Researcher: The target is the YjbR protein from an unclassified Agromyces, possibly a single domain of it: MSFKDDLAAAKAAVAPAKSPVIEVAVHGKLHQVVFYRASSVDWSHAAMKHLPRMDVALDRKNGYDLAGVSREISAKYGRVLEGDVETQMPAEDWVDFWTVIAPASARDIEASVWHLHEFDAEREIEDAKKASKRRPVSRKKSG

The starting design is an 80-residue minibinder: SEQIKSNKQFLKSLIEELDEESKQLIKKMDAPPAEFYIDVFEEKLKQAKERLKESPPYAKEYKKMIKLFKKRIKQAKKLL

Backbone model:
């Protein structure tokens, strides 16, 4: 199988990568948010803008302020769920959202965003390796 | 403290990395237009100024970052 064929299949995919549903309390009421994985260009651009926080170990490891990056991508890649309906909020509504939620909830969202962009990418490579090793002979004979 | 000493070492290493990376970006300009990198450098400059106010023990290091990004913004604007 060629790289070009796999790229075309990825572009045709119906379900882009997204985080688990994240529950947060806003003014005493439960709400649900999800984040889609940002494009590599948008993620790199955001990461370039945000200096790591010196007292946050994950920032020092990654080389950028994960809180800042998470906030920057919210308008384009964040969604609020009401039942099955996803709503894309404008940037000013996301600013208000990040301002009013509890710090622990903010850290939960930031961790989910990080997992989606950094950890899950490594997992996808590992899963592809496992699938290649487990495939019947007929699938591997094309190589 | 031990934490402050560790954080200062990290900042010194980060400054060296930022210096070299931004220098190479300016020299090669193989990437997006200069106005894009001005935007990046201006945001980093803003953050360094805020951190200077918030973190007195690291003032020397953040002042170095401020000088660096001011220099890179000036260099990038010459490319417009």
């Amino acid at each position: 199988m060629s790289f070009k064929d796999d790229l075309a299949a990825a572009k045709a995919a119906v379900a882009p990568a997204k985080s688990p549903v994240i529950e947060v309390a806003v003014h005493g009421k439960l709400h649900q948010v999800v984040f889609y994985r940002a494009s590599s260009v948008d993620w790199s651009h955001a990461a370039m803008k945000h200096l790591p926080r010196m007292d946050v170990a994950l920032d020092r490891k990654n080389g950028y302020d994960l809180a800042g990056v998470s906030r920057e991508i919210s308008a384009k890649y964040g969604r609020v769920l009401e039942g099955d309906v996803e709503t894309q909020m404008p940037a000013e509504d996301w600013v208000d959202f990040w301002t009013v939620i509890a710090p622990a909830s903010a850290r939960d969202i930031e961790a989910s965003v990080w997992h989606l962009h950094e950890f899950d990418a490594e997992r996808e490579i590992e899963d592809a390796k496992k699938a290649s090793k487990r495939r019947p002979v007929s699938r591997k004979k094309s190589g | 403290s031990e934490q402050i000493k560790s954080n200062k070492q990290f900042l010194k290493s980060l400054i060296e990395e930022l210096d070299e990376e931004s220098k190479q970006l300016i020299k090669k300009m193989d990437a997006p237009p200069a106005e894009f990198y001005i935007d990046v450098f201006e945001e980093k400059l803003k953050q360094a100024k805020e951190r200077l106010k918030e973190s007195p023990p690291y003032a020397k290091e953040y002042k170095k970052m401020i000088k660096l990004f001011k220099k890179r913004i000036k260099q990038a604007k010459k490319l417009l």

How does it sit?

Modeller: All structures and outcomes here are unverified predictions from a structural model. The binder's first helix lays Asn7, Phe10, Leu11 and Leu14 across the target's Pro52, Met54 and Arg60. Its third helix, from Phe36 to Arg51, follows the target's helical His45, Met48 and Lys49 into the loop from His50 to Arg53.

Researcher: What does Lys44 to Phe do, in the binder's third helix?

Modeller: Predicted affinity is lower. Lys44 hydrogen-bonds to the backbone of target Met48 and rests against Lys49 and Leu51. A phenyl ring cannot donate that bond, which may be why the mutant has no reliable placement.

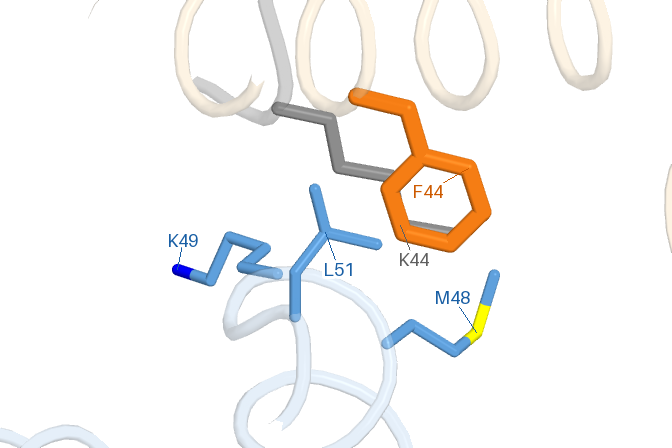
Lys44 to Phe beside target Met48, Lys49 and Leu51, with the old side chain gray, the new one orange and the target's residues blue. Here and below, any dashes link polar atoms that lie close in one sampled model; the description keeps to bonds found in a majority of the models.

Researcher: And Gln47 to Leu, a turn along?

Modeller: The calculation disfavors it. The glutamine amide hydrogen-bonds to target His50 and the backbone of Lys49 and Leu51. Leucine has no polar group to offer, and the binding mode becomes uncertain.

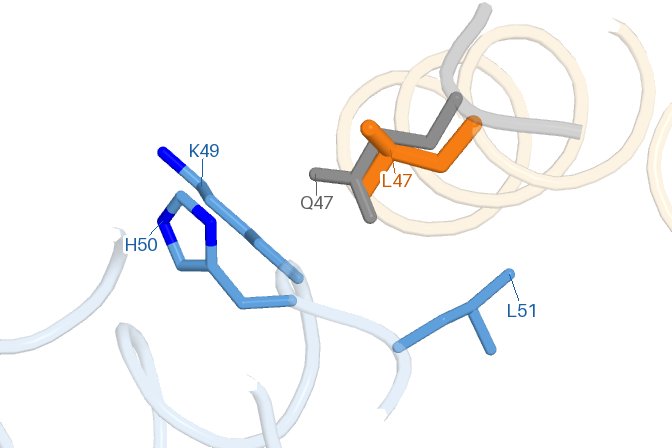
Gln47 to Leu, with target Lys49, His50 and Leu51.

Researcher: What about Lys44 to Arg?

Modeller: That is a predicted gain, and the mutant becomes the parent. Arginine keeps the bond to target Met48's backbone and the packing on Leu51, though not on Lys49. Elsewhere, binder Asp39 gains a hydrogen bond to target His45, binder Arg51 a salt bridge to target Asp65, and binder Phe69 contact with target Leu51. The benefit may lie in these wider adjustments.

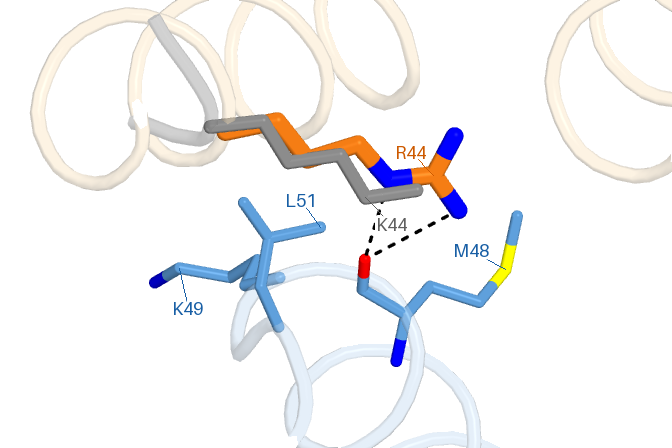
Lys44 to Arg, with target Met48, Lys49 and Leu51.

Researcher: Suppose Phe10 to Tyr comes together with Arg51 to Ala?

Modeller: Predicted affinity is about the same, so the parent stays. The pose changes, however. Tyr10 hydrogen-bonds to target Glu72, where Phe10 lay against Pro52, Met54 and Arg60. Ala51 keeps none of the arginine's hold on the target loop and Asp65. With a different pose, the tie says little about either substitution alone.

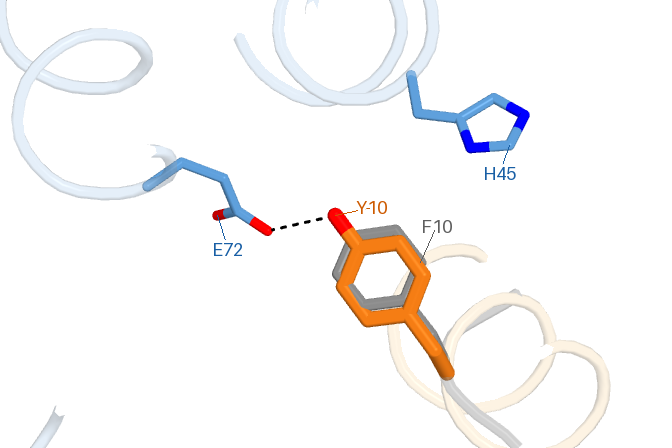
Phe10 to Tyr, with the old binder laid onto the new pose and target His45 and Glu72 drawn.

Researcher: How does Asn7 to Phe fare, in the first helix?

Modeller: It is a predicted loss. The parent's small, polar Asn7 sits against target Met54. A bulky ring may not fit there, but the complex is too uncertain to show why.

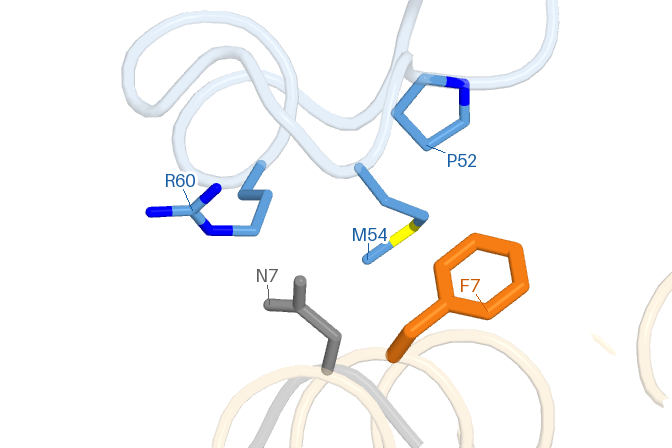
Asn7 to Phe, with the mutant laid onto the parent's pose near target Pro52, Met54 and Arg60.

Researcher: And Ala48 to Thr, in the third helix?

Modeller: The calculation strongly disfavors it. Binder Ala48 only grazes target Leu51, yet the mutant has no dependable pose. Threonine is larger and less suited to a helix, and either could matter.

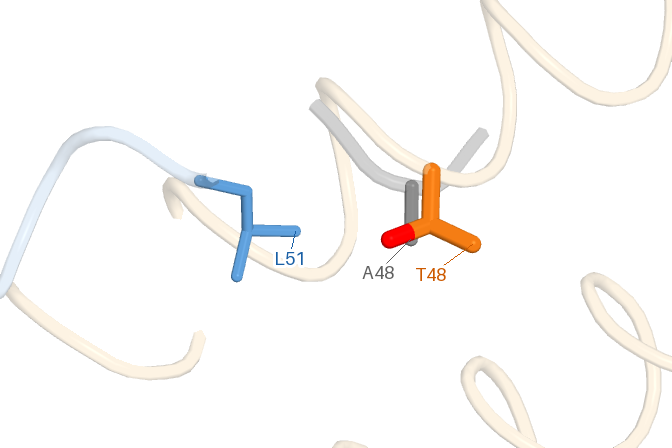
Ala48 to Thr, beside target Leu51.

Researcher: What of Ala48 to Asp?

Modeller: Predicted affinity is far lower, again without a clear placement. Aspartate would put a charge near the target's nonpolar Leu51. Since neutral threonine also fares badly, limited room or a less stable helix is the likelier shared cause.

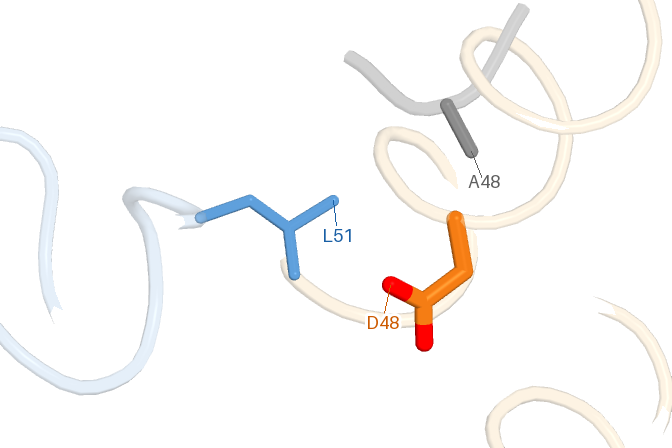
Ala48 to Asp, beside target Leu51.

Researcher: What happens with Val40 to Gln, in the same helix?

Modeller: A large predicted loss. Val40 nestles against target Met48 and Lys49, and the mutant cannot be placed with confidence. A longer, polar side chain probably suits that greasy spot poorly.

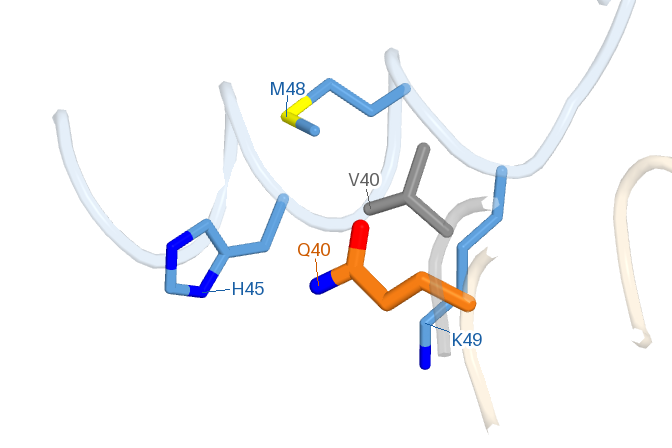
Val40 to Gln, with target His45, Met48 and Lys49.

Researcher: And Arg44 to Glu?

Modeller: It is heavily disfavored by the calculation, and no trustworthy pose emerges. Like phenylalanine, glutamate cannot donate a hydrogen bond to target Met48's backbone, and its negative charge may repel the carbonyl oxygen.

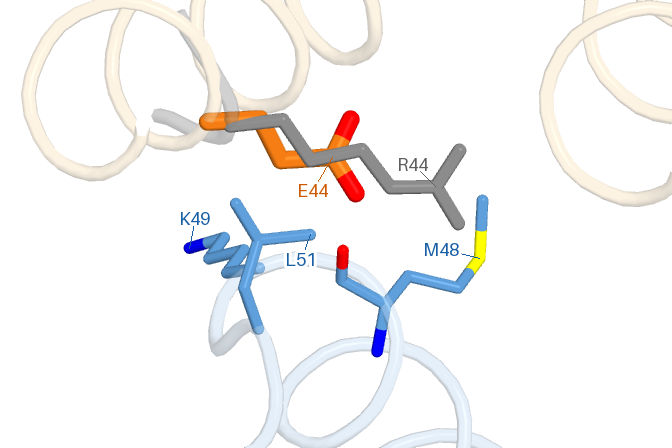
Arg44 to Glu, with target Met48, Lys49 and Leu51.

Researcher: How about Gln47 to His?

Modeller: The calculation finds little difference, and the parent keeps glutamine. Histidine trades the hydrogen bonds for packing against target His50 and Leu51, while binder Arg51 stops packing on that leucine. So those bonds look replaceable, perhaps by a polar ring, though leucine at binder position 47 does not suffice.

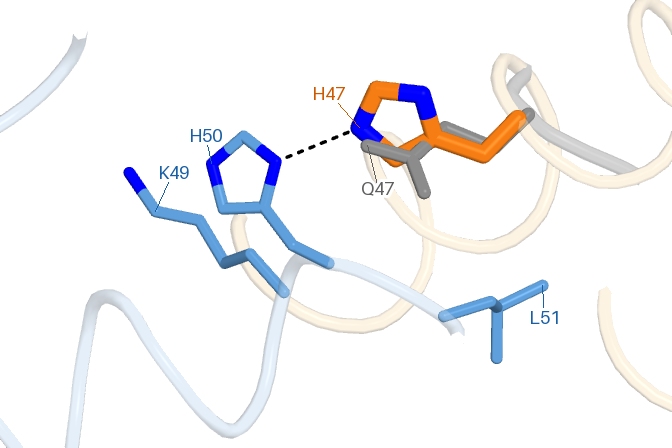
Gln47 to His, with target Lys49, His50 and Leu51.

Researcher: What comes of Leu11 to Ala with Glu43 to His?

Modeller: Predicted affinity is higher, and both substitutions enter the parent. Ala11 still touches target Met54. His43 keeps glutamate's contact with target Lys49, adds a hydrogen bond to its backbone and leans on His50, while binder Gln47 loses its bond to that backbone. Binder Asn7 now bonds to target Met54's backbone, and binder Tyr58 meets Met54 and bonds to Asp55. Alanine may make room for this, but the credit cannot be divided.

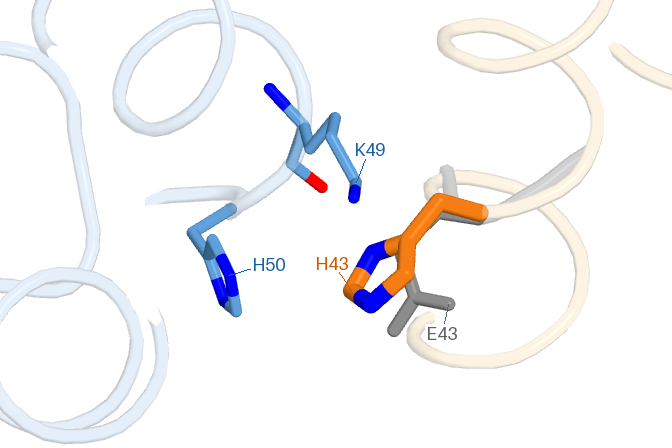
Glu43 to His, with target Lys49 and His50.

Researcher: And Asn7 to Gln with Phe10 to Met?

Modeller: Together they bring a large predicted loss. By now Asn7 hydrogen-bonds to target Asp55, Arg60 and the Met54 backbone, whereas the longer Gln7 finds no lasting partner. Met10 keeps target Arg60 but loses Pro52 and Met54. Other contacts rearrange too, with binder Ala11 leaving Met54. Either substitution could be responsible.

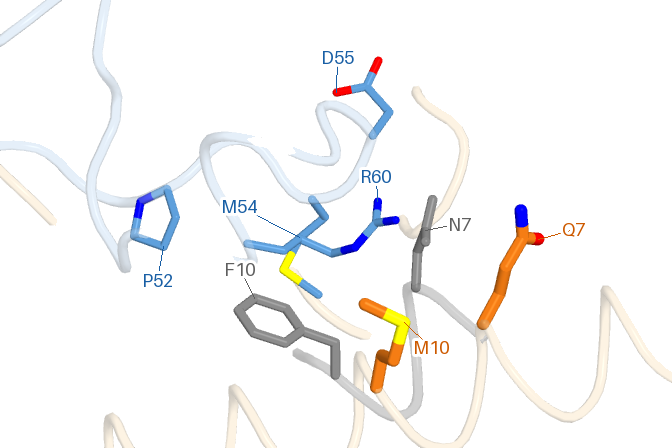
Asn7 to Gln and Phe10 to Met, with target Pro52, Met54, Asp55 and Arg60.

Researcher: What does Ala11 to Gln do?

Modeller: Predicted affinity falls sharply. Gln11 still touches target Met54, and binder Met65 joins it. But binder Asn7 loses its packing on Met54, Phe10 its contact with target Pro52, and Tyr58 its bond to target Asp55. The longer side chain seems to unsettle its neighbours.

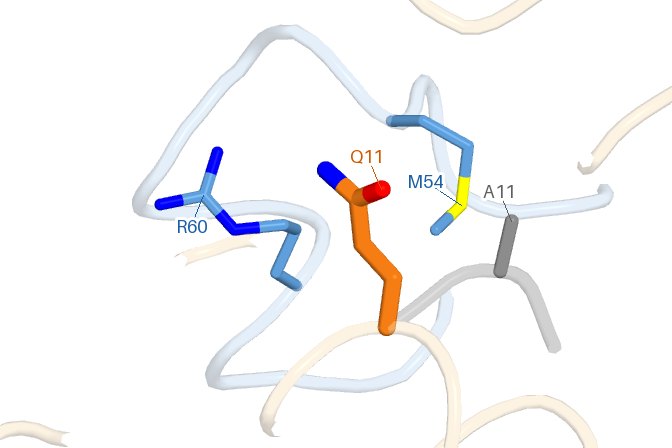
Ala11 to Gln, with target Met54 and Arg60.

Researcher: And Leu14 to Ile, further along that helix?

Modeller: The calculation disfavors it. Leucine sits against target Pro52, while isoleucine, branching nearer the backbone, only brushes Pro52 and Met54. Binder Asp39's salt bridge to target Lys49 and Tyr58's bond to target Asp55 also go. Shape appears to count as well as hydrophobicity.

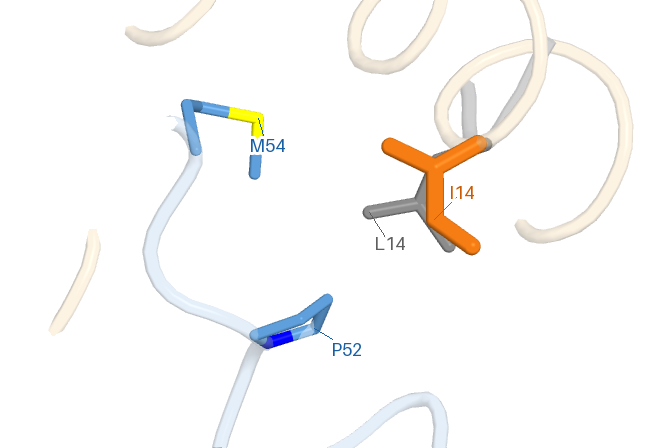
Leu14 to Ile, with target Pro52 and Met54.

Researcher: What if Arg44 goes back to Lys?

Modeller: Predicted affinity hardly moves, and arginine stays. Lysine keeps the bond to target Met48's backbone and the Leu51 contact, although binder Asp39 loses its links to target His45 and Lys49, and Tyr58 its bond to target Asp55. Either positive donor seems to serve in this parent, so arginine's earlier advantage depends on context.

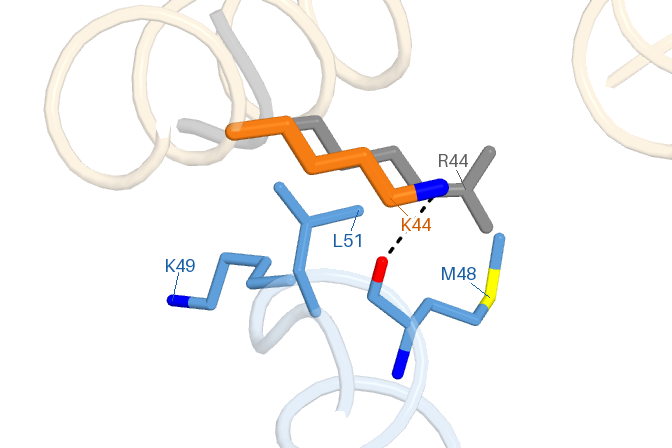
Arg44 to Lys, with target Met48, Lys49 and Leu51.

Researcher: How does Lys23 to Pro fare, in the second helix?

Modeller: It is favored by the calculation and joins the parent. Neither residue is in sustained contact with the target, so the interface does not explain the result. Proline might influence the binder's own shape, but that is conjecture.

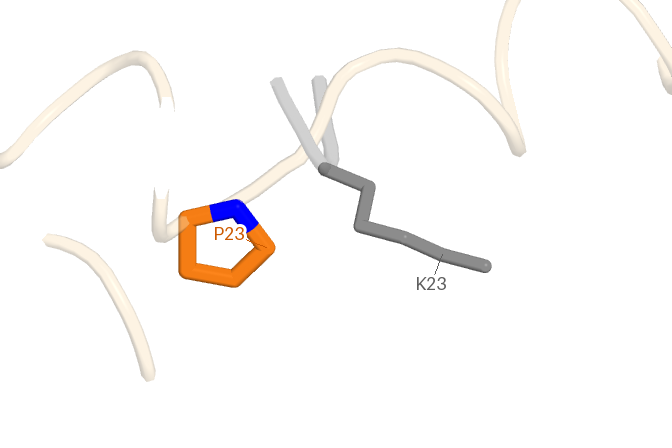
Lys23 to Pro, with the old binder laid onto the new pose and no target residue near enough to draw.

Researcher: And Tyr58 to Ala, in a binder loop?

Modeller: Predicted affinity is much lower. Tyrosine covers target Met54 and Asp55 and hydrogen-bonds to the latter, and alanine reaches neither. Binder Asn7 also loses its bond to the Met54 backbone. New contacts, including binder Ser6 with target Arg60, apparently do not compensate.

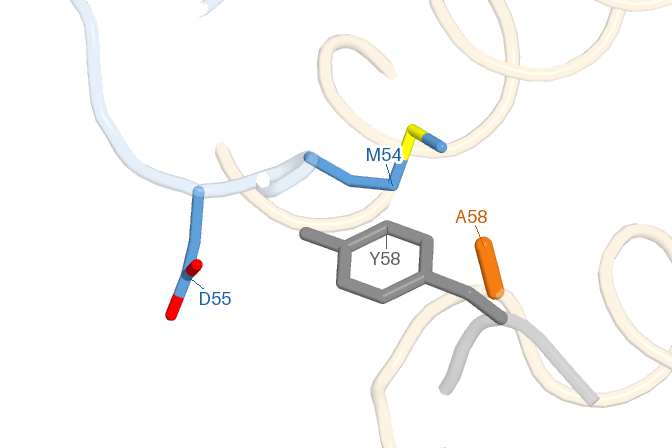
Tyr58 to Ala, with target Met54 and Asp55.

Researcher: What about Phe36 to Gln with Arg51 to Tyr?

Modeller: The pair is a predicted loss. Phe36 lies against target His45 and Met48, whereas Gln36 only skims His45. Tyr51 retains much of arginine's contact, but loses the bond to target Pro52's backbone and replaces the Asp65 salt bridge with a hydrogen bond. Binder Tyr62 also leaves target Met54. Neither substitution can be singled out.

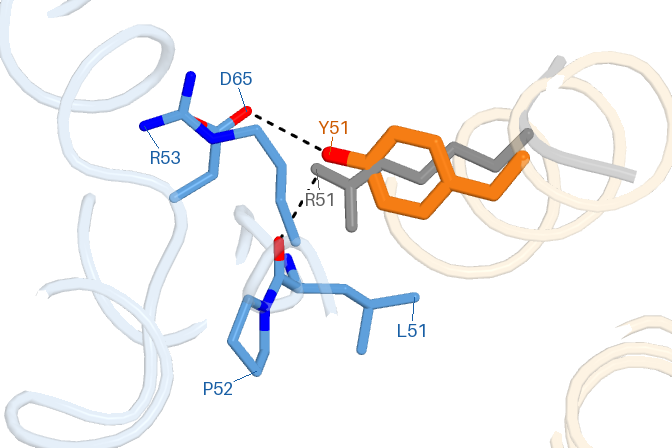
Arg51 to Tyr, with target Leu51, Pro52, Arg53 and Asp65.

Researcher: Which design comes out best overall?

Modeller: The one carrying Leu11 to Ala, Lys23 to Pro, Glu43 to His and Lys44 to Arg: SEQIKSNKQFAKSLIEELDEESPQLIKKMDAPPAEFYIDVFEHRLKQAKERLKESPPYAKEYKKMIKLFKKRIKQAKKLL

Its predicted affinity is far higher than the starting design's, and its interface is modelled with confidence.

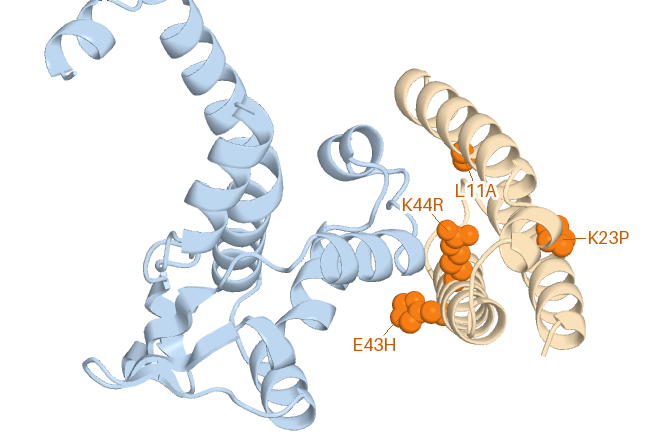
The final complex, with the target pale blue, the binder pale orange and side chains that differ from the start as orange spheres.

Researcher: So what does this target want from a binder?

Modeller: The predictions favor close nonpolar packing combined with hydrogen bonds to the target's exposed backbone. Around target Met48 to Leu51, that means a compact hydrophobe at binder position 40, a positive donor at 44, glutamine or histidine at 47, and alanine at 48. Around target Pro52 to Arg60, it means a small polar Asn7, leucine at 14, and Tyr58 reaching Met54 and Asp55.

The best design also has aromatic Phe10 and Phe36, His43 bonding to target Lys49, and Arg51 pairing with target Asp65, though these are only changed in pairs. Its small Ala11 also arrives in a pair, but glutamine there is strongly disfavored on its own.

The calculation argues against bulk at binder positions 7 and 48, a polar residue at 40, phenylalanine or a negative charge at 44, leucine at 47, isoleucine at 14, and trimming away Tyr58.